Scientist: A lone histidine sits among acidic and aromatic side chains at this largely helical site on the DUF3848 domain-containing protein from Roseburia.

The target is: MTLNEKVHYEYERFYLDMMRTSKENIFAHSDEIEAKKMLKKAILNKIKNMNEDEVESLLVEDNLLESAYHFLKEARWDNEAESFHQIVSQWLAALLKTDEV

The starting nanobody is: QVQLQESGGGLVQAGGSLRLSCAASERSLYYYAVGWFRQAPGREREFLAQIIVRRGKTYYAESVKDRTTISRDNAKNTVYLEMNNLNADDTGIYFCAARSAFRPLLNGEFDYWGQGTQVTVSS

Folding the sequences together gives this model.
């Protein structure tokens, strides 16, 4: 499985699981659906320029899309108006480093 | 929203051990760091230990590291604190707390807190 295939699969699985829920639940999660779509696009664009070590490091992650979405929602200092390109760059820097005390 | 619930508190004999659980609902703790704190009456809240859940990396306050273990069970979405050789100074309310593991430590105040569980050490 390539990194591209992994990211596509992760969004497809999320989307299919979401579409199996009630209409009310789908509407309640419309921001999440759109955010993950945009994160997917930004991640796929970043993959184009990754070296082999970075690719291998990301391939071992359980779910890249969920990790990026967590970063967007929980790790940003400010949720205002940054591009998804910048968000993904920050997330990758954090993900590929060990969190140290 | 991460909702945290401590359990395992109560009355413990001096020289004994405690094992506390911090269970999360609503969200996986996988991308979080979980810390344990305690507060004795009239004192400031004291950091005890923290674990970076995804990586399993642990950190301990120097004052308790020789008798304390923090651990995780990802399948149960639960973080544990074990402390041995208890004495009266260990009496207090014990809290678990969570923060995103992706935030830098300097800005890494804990965002979500449990209600706390009382531990009382008797002689």
């Amino acid at each position: 499985m390539t990194l591209n295939e992994k990211v596509h699969y992760e969004y497809e699985r999320f989307y299919l699981d979401m579409m199996r829920t009630s209409k009310e639940n789908i509407f309640a999660h419309s921001d999440e659906i759109e955010a993950k779509k945009m994160l997917k696009k930004a991640i796929l664009n970043k993959i184009k320029n990754m070296n082999e070590d970075e690719v291998e490091s990301l391939l071992v992650e359980d779910n890249l899309l969920e990790s990026a979405y967590h970063f967007l929602k929980e790790a940003r200092w400010d949720n205002e108006a940054e591009s998804f390109h910048q968000i993904v760059s920050q997330w990758l820097a954090a993900l590929l480093k060990t969190d140290e005390v | 929203q991460v909702q945290l619930q401590e359990s395992g508190g109560g009355l413990v004999q001096a020289g004994g051990s405690l094992r506390l659980s911090c269970a999360a609902s609503e969200r996986s703790l996988y991308y979080y760091a979980v810390g344990w704190f305690r507060q004795a009456p009239g004192r400031e809240r004291e950091f005890l230990a923290q674990i970076i859940v995804r990586r399993g990396k642990t950190y301990y306050a120097e004052s308790v590291k020789d008798r304390t273990t923090i651990s995780r069970d990802n399948a149960k979405n639960t973080v544990y604190l074990e402390m041995n050789n208890l004495n009266a100074d260990d009496t207090g309310i014990y809290f678990c707390a969570a923060r995103s593991a992706f935030r830098p430590l300097l800005n890494g105040e804990f965002d979500y807190w449990g209600q706390g569980t009382q531990v009382t050490v008797s002689s």

Numbering runs sequentially along each chain, without an antibody scheme. How does the nanobody meet that histidine, His70?

Colleague: With Tyr31 and Tyr32 from CDR1, and Ser100 and Phe102 from CDR3. All structures and binding effects here are a model's predictions, presumably reasonable but not measured. Each trial edits the incumbent, the best nanobody so far.

Scientist: Take Y31F+A101R. Tyr31 hydrogen-bonds to the target's Asn63 backbone and His70, and lies against Glu66 and Ser67; Ala101 has no lasting contact. Does this reduce affinity?

Colleague: Yes, predicted affinity falls sharply, and the model cannot place the binder reliably. Phenylalanine lacks the hydroxyl that presumably reaches Asn63, but the bulky new arginine could also be responsible.

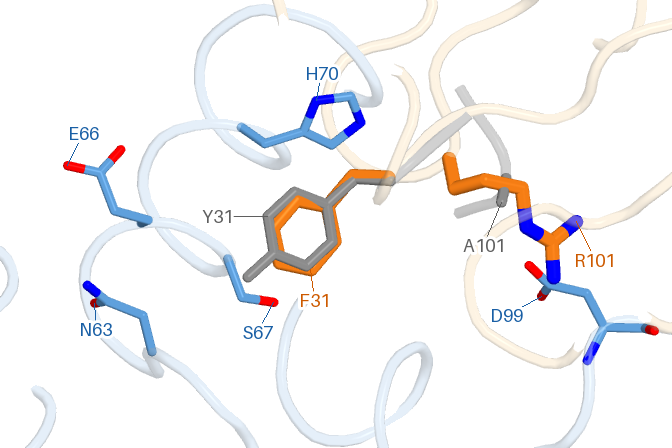
Y31F+A101R overlaid on the incumbent's pose, with old side chains gray, new ones orange, and target residues, including Asn63 and His70, blue. Here and below, any dashes link polar atoms that lie close in one sampled model; the text counts only contacts that most of the models share.

Scientist: In CDR2, Tyr59 touches the target's Val101 and hydrogen-bonds to its backbone; CDR3's Pro104 makes no stable contact. Suppose Y59A+P104V were present. Would this be a poorer binder?

Colleague: No, a better one by prediction, and it becomes the incumbent. Ala59 lets go, while Val104 meets the target's Glu100 and Val101. Arg55, Leu105 and Leu106 gain contacts with target Asp99, Ala94 and Trp77, respectively. Removing proline may let CDR3 settle closer, though neither edit is tested alone.

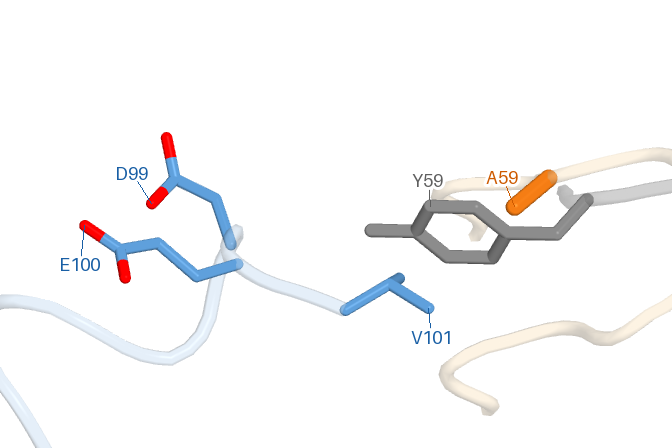
Y59A beside target Asp99, Glu100 and Val101.

Scientist: In CDR3, Arg103 rests on the target's Ala75, and Asp111 has no regular partner. Is R103A+D111A an improvement or a regression?

Colleague: A large predicted regression, with no dependable binding position. Arginine's positive charge may suit this acidic surface, or Asp111 may support the loop's shape.

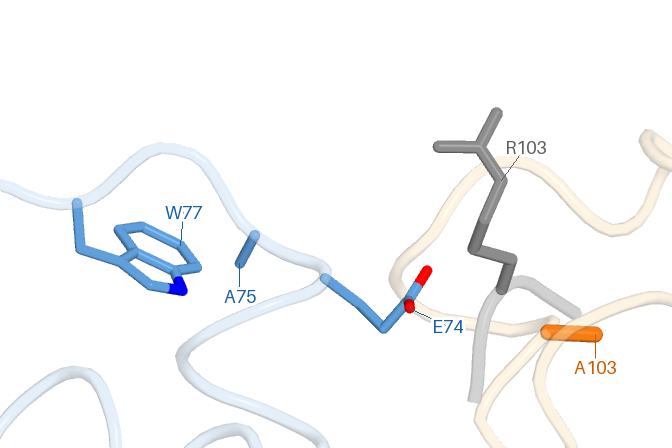
R103A beside target Glu74, Ala75 and Trp77.

Scientist: Tyr31 spans the target from Asn63 to His70, and CDR3's Leu106 touches target Trp77 and Asp78. Does Y31D+L106F strengthen, weaken or preserve binding?

Colleague: It greatly weakens it, by this estimate, leaving the complex uncertain. Aspartate would trade a ring for negative charge near the target's Glu66, and Phe106 might crowd its neighbors.

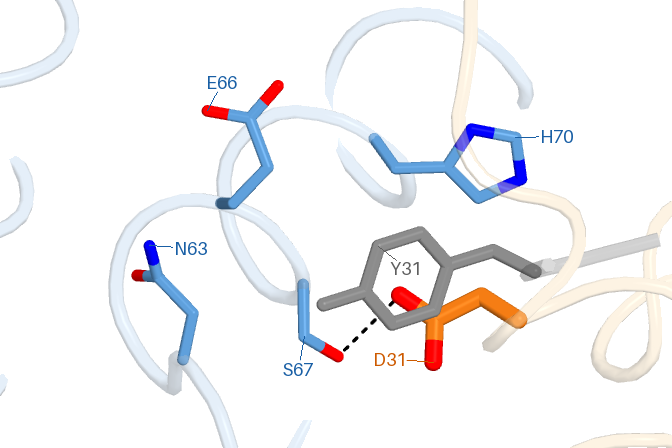
Y31D beside target Asn63, Glu66, Ser67 and His70.

Scientist: CDR3's Tyr112 hydrogen-bonds to the target's Glu74. After Y112N, how well does the nanobody bind?

Colleague: Probably far less well, since no convincing complex is predicted. Asparagine can donate a hydrogen bond, but is likely too short to make this one.

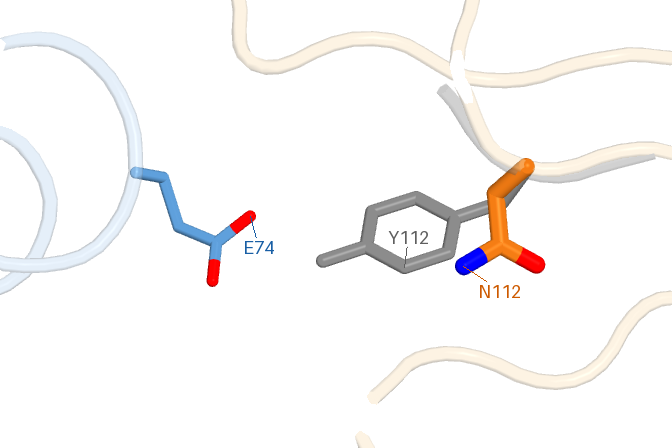
Y112N overlaid on the incumbent's pose near target Glu74.

Scientist: Y112F keeps the ring and removes the hydroxyl that meets the target's Glu74. Does it reduce affinity?

Colleague: Yes, computed affinity drops steeply, and the binder's placement is unresolved. Only one oxygen is gone, which suggests that the hydrogen bond itself matters.

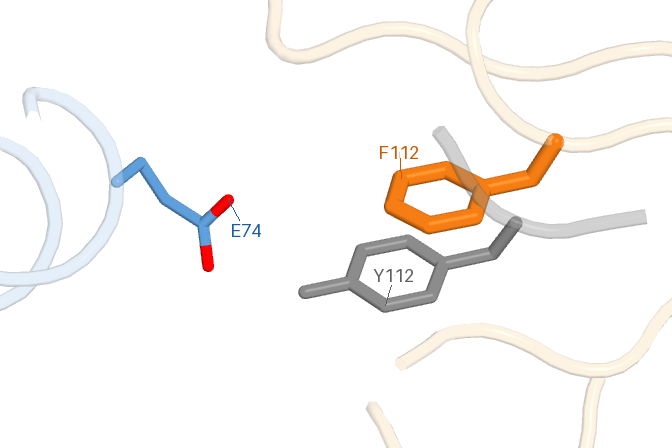
Y112F near target Glu74.

Scientist: CDR2's Lys57 touches the target's Asp99, while Ser100 hydrogen-bonds to His70 and sits against Glu74. With K57Q+S100H, would this be a poorer binder?

Colleague: Yes, a much poorer one in the model, with no reliable fit. Histidine may be too large for serine's space, and glutamine removes a positive charge beside an acid.

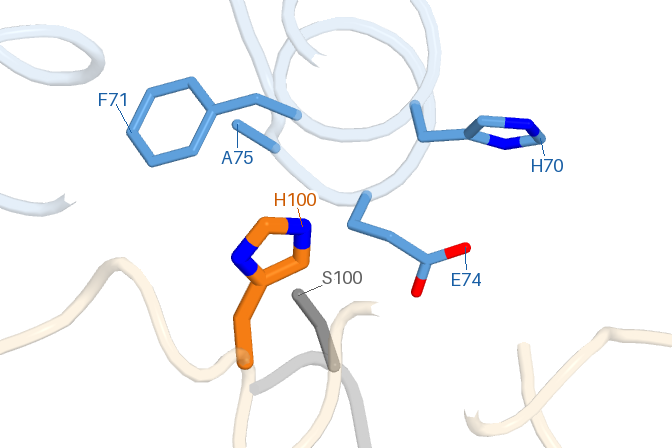
S100H among target His70, Phe71, Glu74 and Ala75.

Scientist: Gln50, in CDR2, has no consistent target contact. Is Q50V an improvement or a regression?

Colleague: A predicted regression. Val50 reaches the target's Val101, but Phe102 loses target Trp91 and Leu105 loses target Ala94. The new contact may shift CDR3 away from that hydrophobic patch.

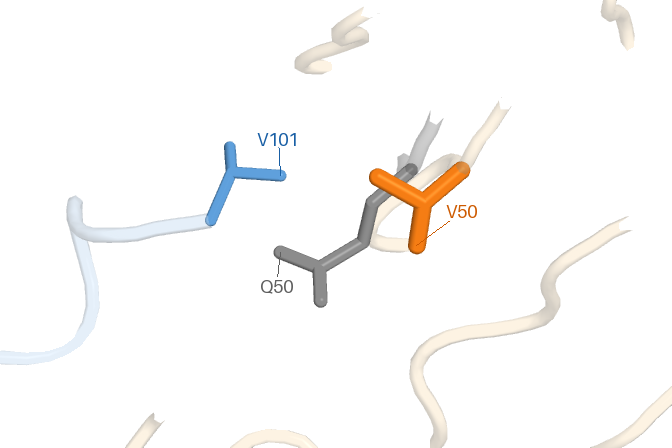
Q50V near target Val101.

Scientist: CDR2's Arg54 forms a salt bridge with the target's Glu61. What is your estimate for R54K: stronger, weaker or unchanged binding?

Colleague: Stronger, by this estimate, so it joins Y59A+P104V in the incumbent. Lysine keeps the bridge, and neighboring Arg55 gains a hydrogen bond to the target's Asp99 backbone and contact with Glu100. Ile52 and Leu105 lose target Val101 and Ala94, respectively. The slimmer lysine perhaps lets CDR2 seat better.

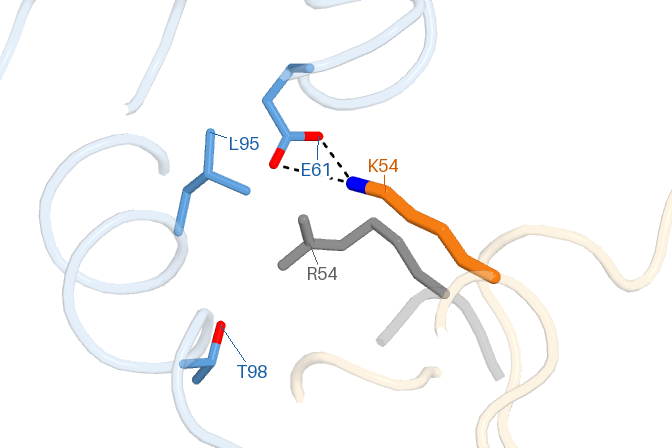
R54K with target Glu61, Leu95 and Thr98.

Scientist: Tyr112 both touches and hydrogen-bonds to the target's Glu74. How well does Y112V bind?

Colleague: Probably much less well; the predicted docking becomes unreliable. Valine has neither reach nor a donor, and the results with asparagine and phenylalanine suggest both are needed.

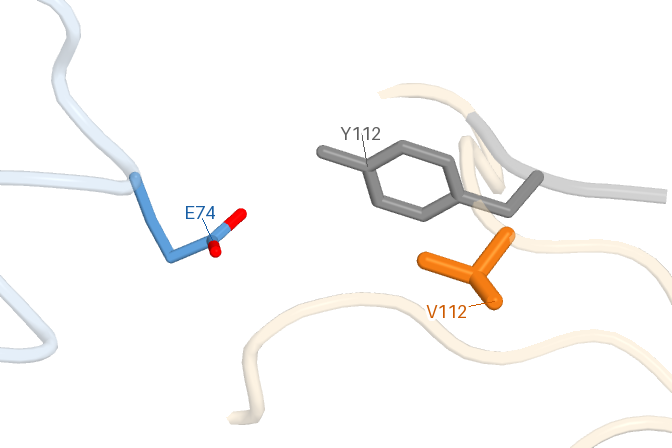
Y112V near target Glu74.

Scientist: Tyr31 holds the target's Asn63 and His70, while Phe102 nestles among target His70, Phe71, Ala75, Trp91, Ala94 and Leu95. Does Y31Q+F102Y reduce affinity?

Colleague: Yes, predicted affinity falls a long way, with no clear binding mode. Glutamine gives up the aromatic face, and Tyr102 would put a hydroxyl into a mostly greasy pocket. Either could be costly.

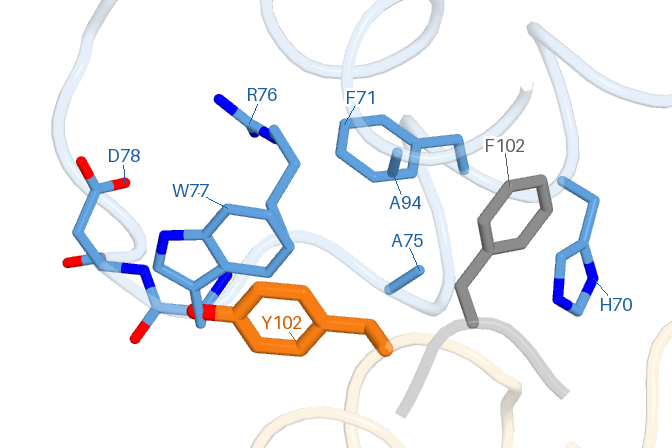
F102Y overlaid on the incumbent's pose near target His70, Phe71, Ala75 and Ala94.

Scientist: Tyr32 lies against the target's His70 and hydrogen-bonds to Glu74; CDR2's Ile52 now has no lasting contact. Would Y32G+I52L make a poorer binder?

Colleague: Yes, far poorer by prediction, and the complex is poorly defined. Glycine removes the contacting side chain and may loosen CDR1, though leucine's share is unknown.

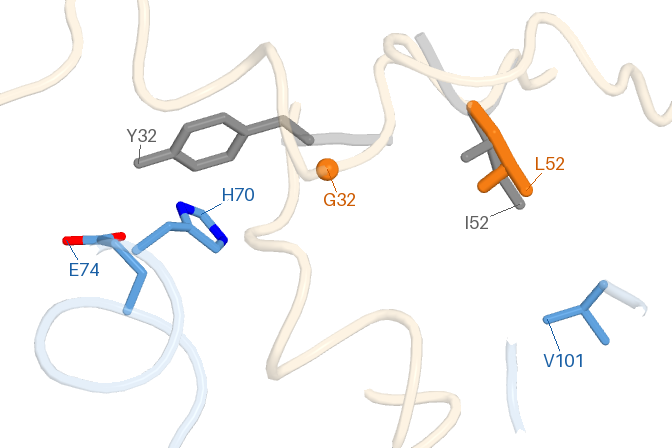
Y32G+I52L overlaid on the incumbent's pose near target His70, Glu74 and Val101.

Scientist: Lys54 pairs with the target's Glu61. Is K54H an improvement or a regression?

Colleague: A large computed regression, without a trustworthy docking. Histidine is shorter than lysine or arginine and mostly neutral, so it probably cannot sustain the salt bridge.

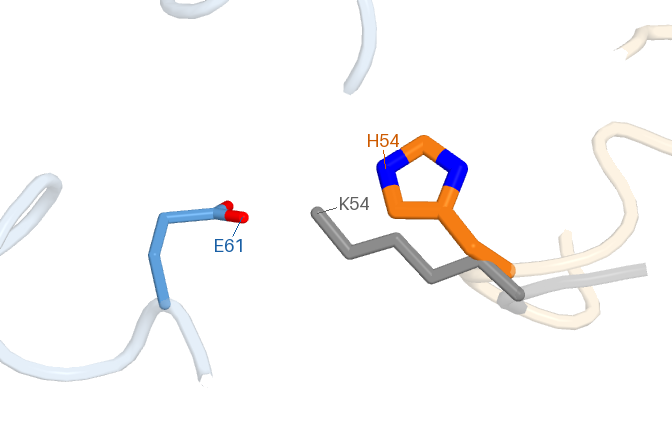
K54H near target Glu61.

Scientist: Besides that Lys54 bridge, Ser100 hydrogen-bonds to the target's His70 and touches Glu74 and Ala75. Does K54R+S100D strengthen, weaken or preserve binding?

Colleague: It weakens it greatly, by this estimate. Arg54 bridges target Glu61 and Asp99, and Asp100 keeps the His70 bond but brings its negative charge close to Glu74. CDR1's Tyr30, Tyr31 and Tyr32 lose interactions with target Asp62, His70 and Glu74, respectively. Restoring arginine undoes an earlier gain, and charge repulsion likely adds to the loss.

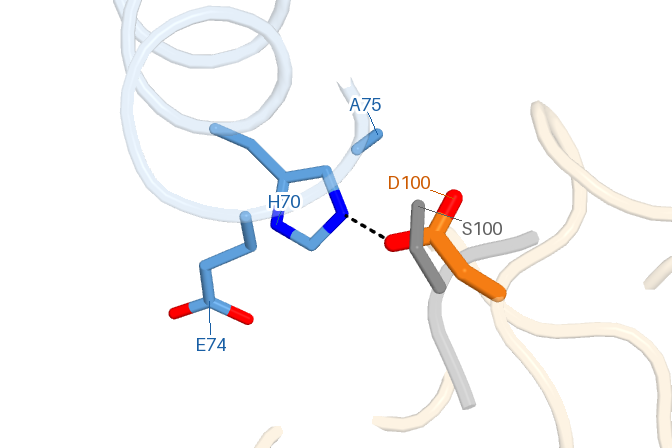
S100D beside target His70, Glu74 and Ala75.

Scientist: Arg55 hydrogen-bonds to the backbone of target Asp99 and Val101, and Ser100 to His70. After R55F+S100G, how well does the nanobody bind?

Colleague: Probably far less well, as the model finds no firm placement. Neither new side chain can hydrogen-bond, and either loss might explain it.

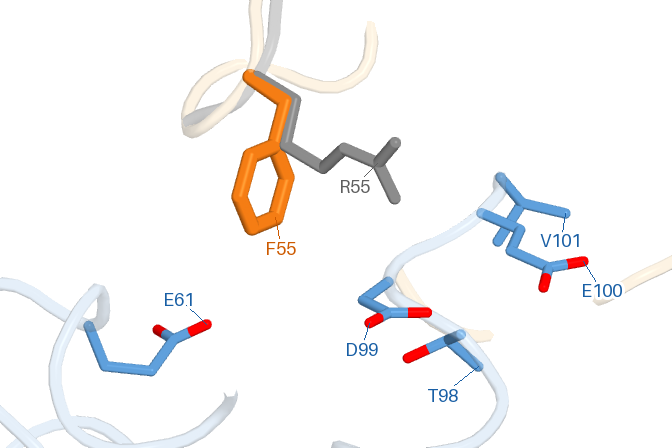
R55F overlaid on the incumbent's pose near target Asp99, Glu100 and Val101.

Scientist: Tyr30 hydrogen-bonds to the target's Asp62, and Lys54 pairs with Glu61. Does Y30R+K54L reduce affinity?

Colleague: Yes, predicted affinity drops heavily, leaving the arrangement in doubt. Leucine cannot form a salt bridge, and arginine may not reproduce tyrosine's fit despite its complementary charge.

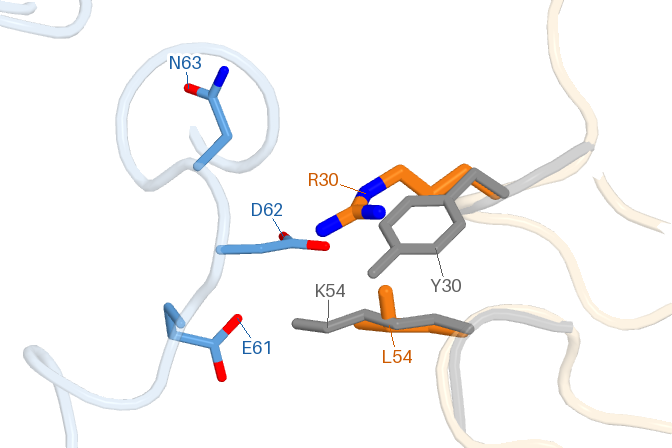
Y30R+K54L overlaid on the incumbent's pose near target Glu61, Asp62 and Asn63.

Scientist: Which design comes out best overall?

Colleague: The one carrying R54K+Y59A+P104V. It is predicted to bind far better than the start, with moderate confidence in its interface.

Its sequence is: QVQLQESGGGLVQAGGSLRLSCAASERSLYYYAVGWFRQAPGREREFLAQIIVKRGKTAYAESVKDRTTISRDNAKNTVYLEMNNLNADDTGIYFCAARSAFRVLLNGEFDYWGQGTQVTVSS

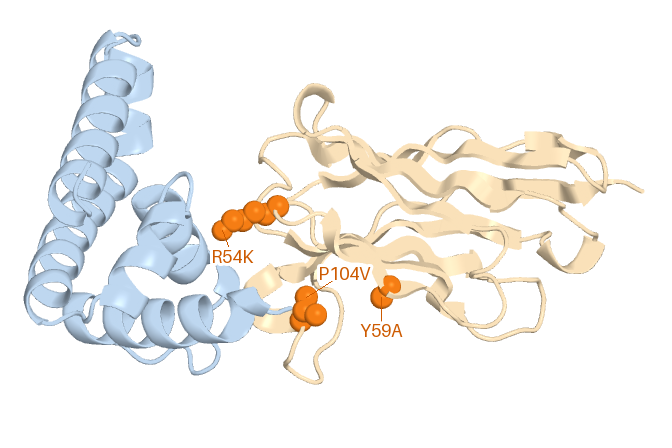
The whole final complex, with the target pale blue, the binder pale orange and the changed side chains as orange spheres.

Scientist: So what does this target want from a binder?

Colleague: The predictions favor hydrogen-bond donors and positive charges against its acids, with aromatic rings around its His70. The clearest preferences are tyrosine at binder position 112, bonded to target Glu74, and a long cation at 54, preferably lysine, facing target Glu61.

The modelled interface also rests on the binder's Tyr30, Tyr31 and Tyr32, Arg27 pairing with target Glu74, Arg55 holding the target's tail, a small neutral Ser100, and Phe102 in the hydrophobic pocket. Arg103 and Leu106 cover target Ala75 and Trp77. Evidence for these is less direct, because they are edited only in pairs or not at all.

Alanine at binder position 59 and valine at 104 are favored together, though neither keeps a steady contact in the final model. The predictions argue against placing negative charge beside the target's Glu74, removing the donors that meet its acids, or gaining a peripheral contact at the expense of CDR3's hydrophobic fit.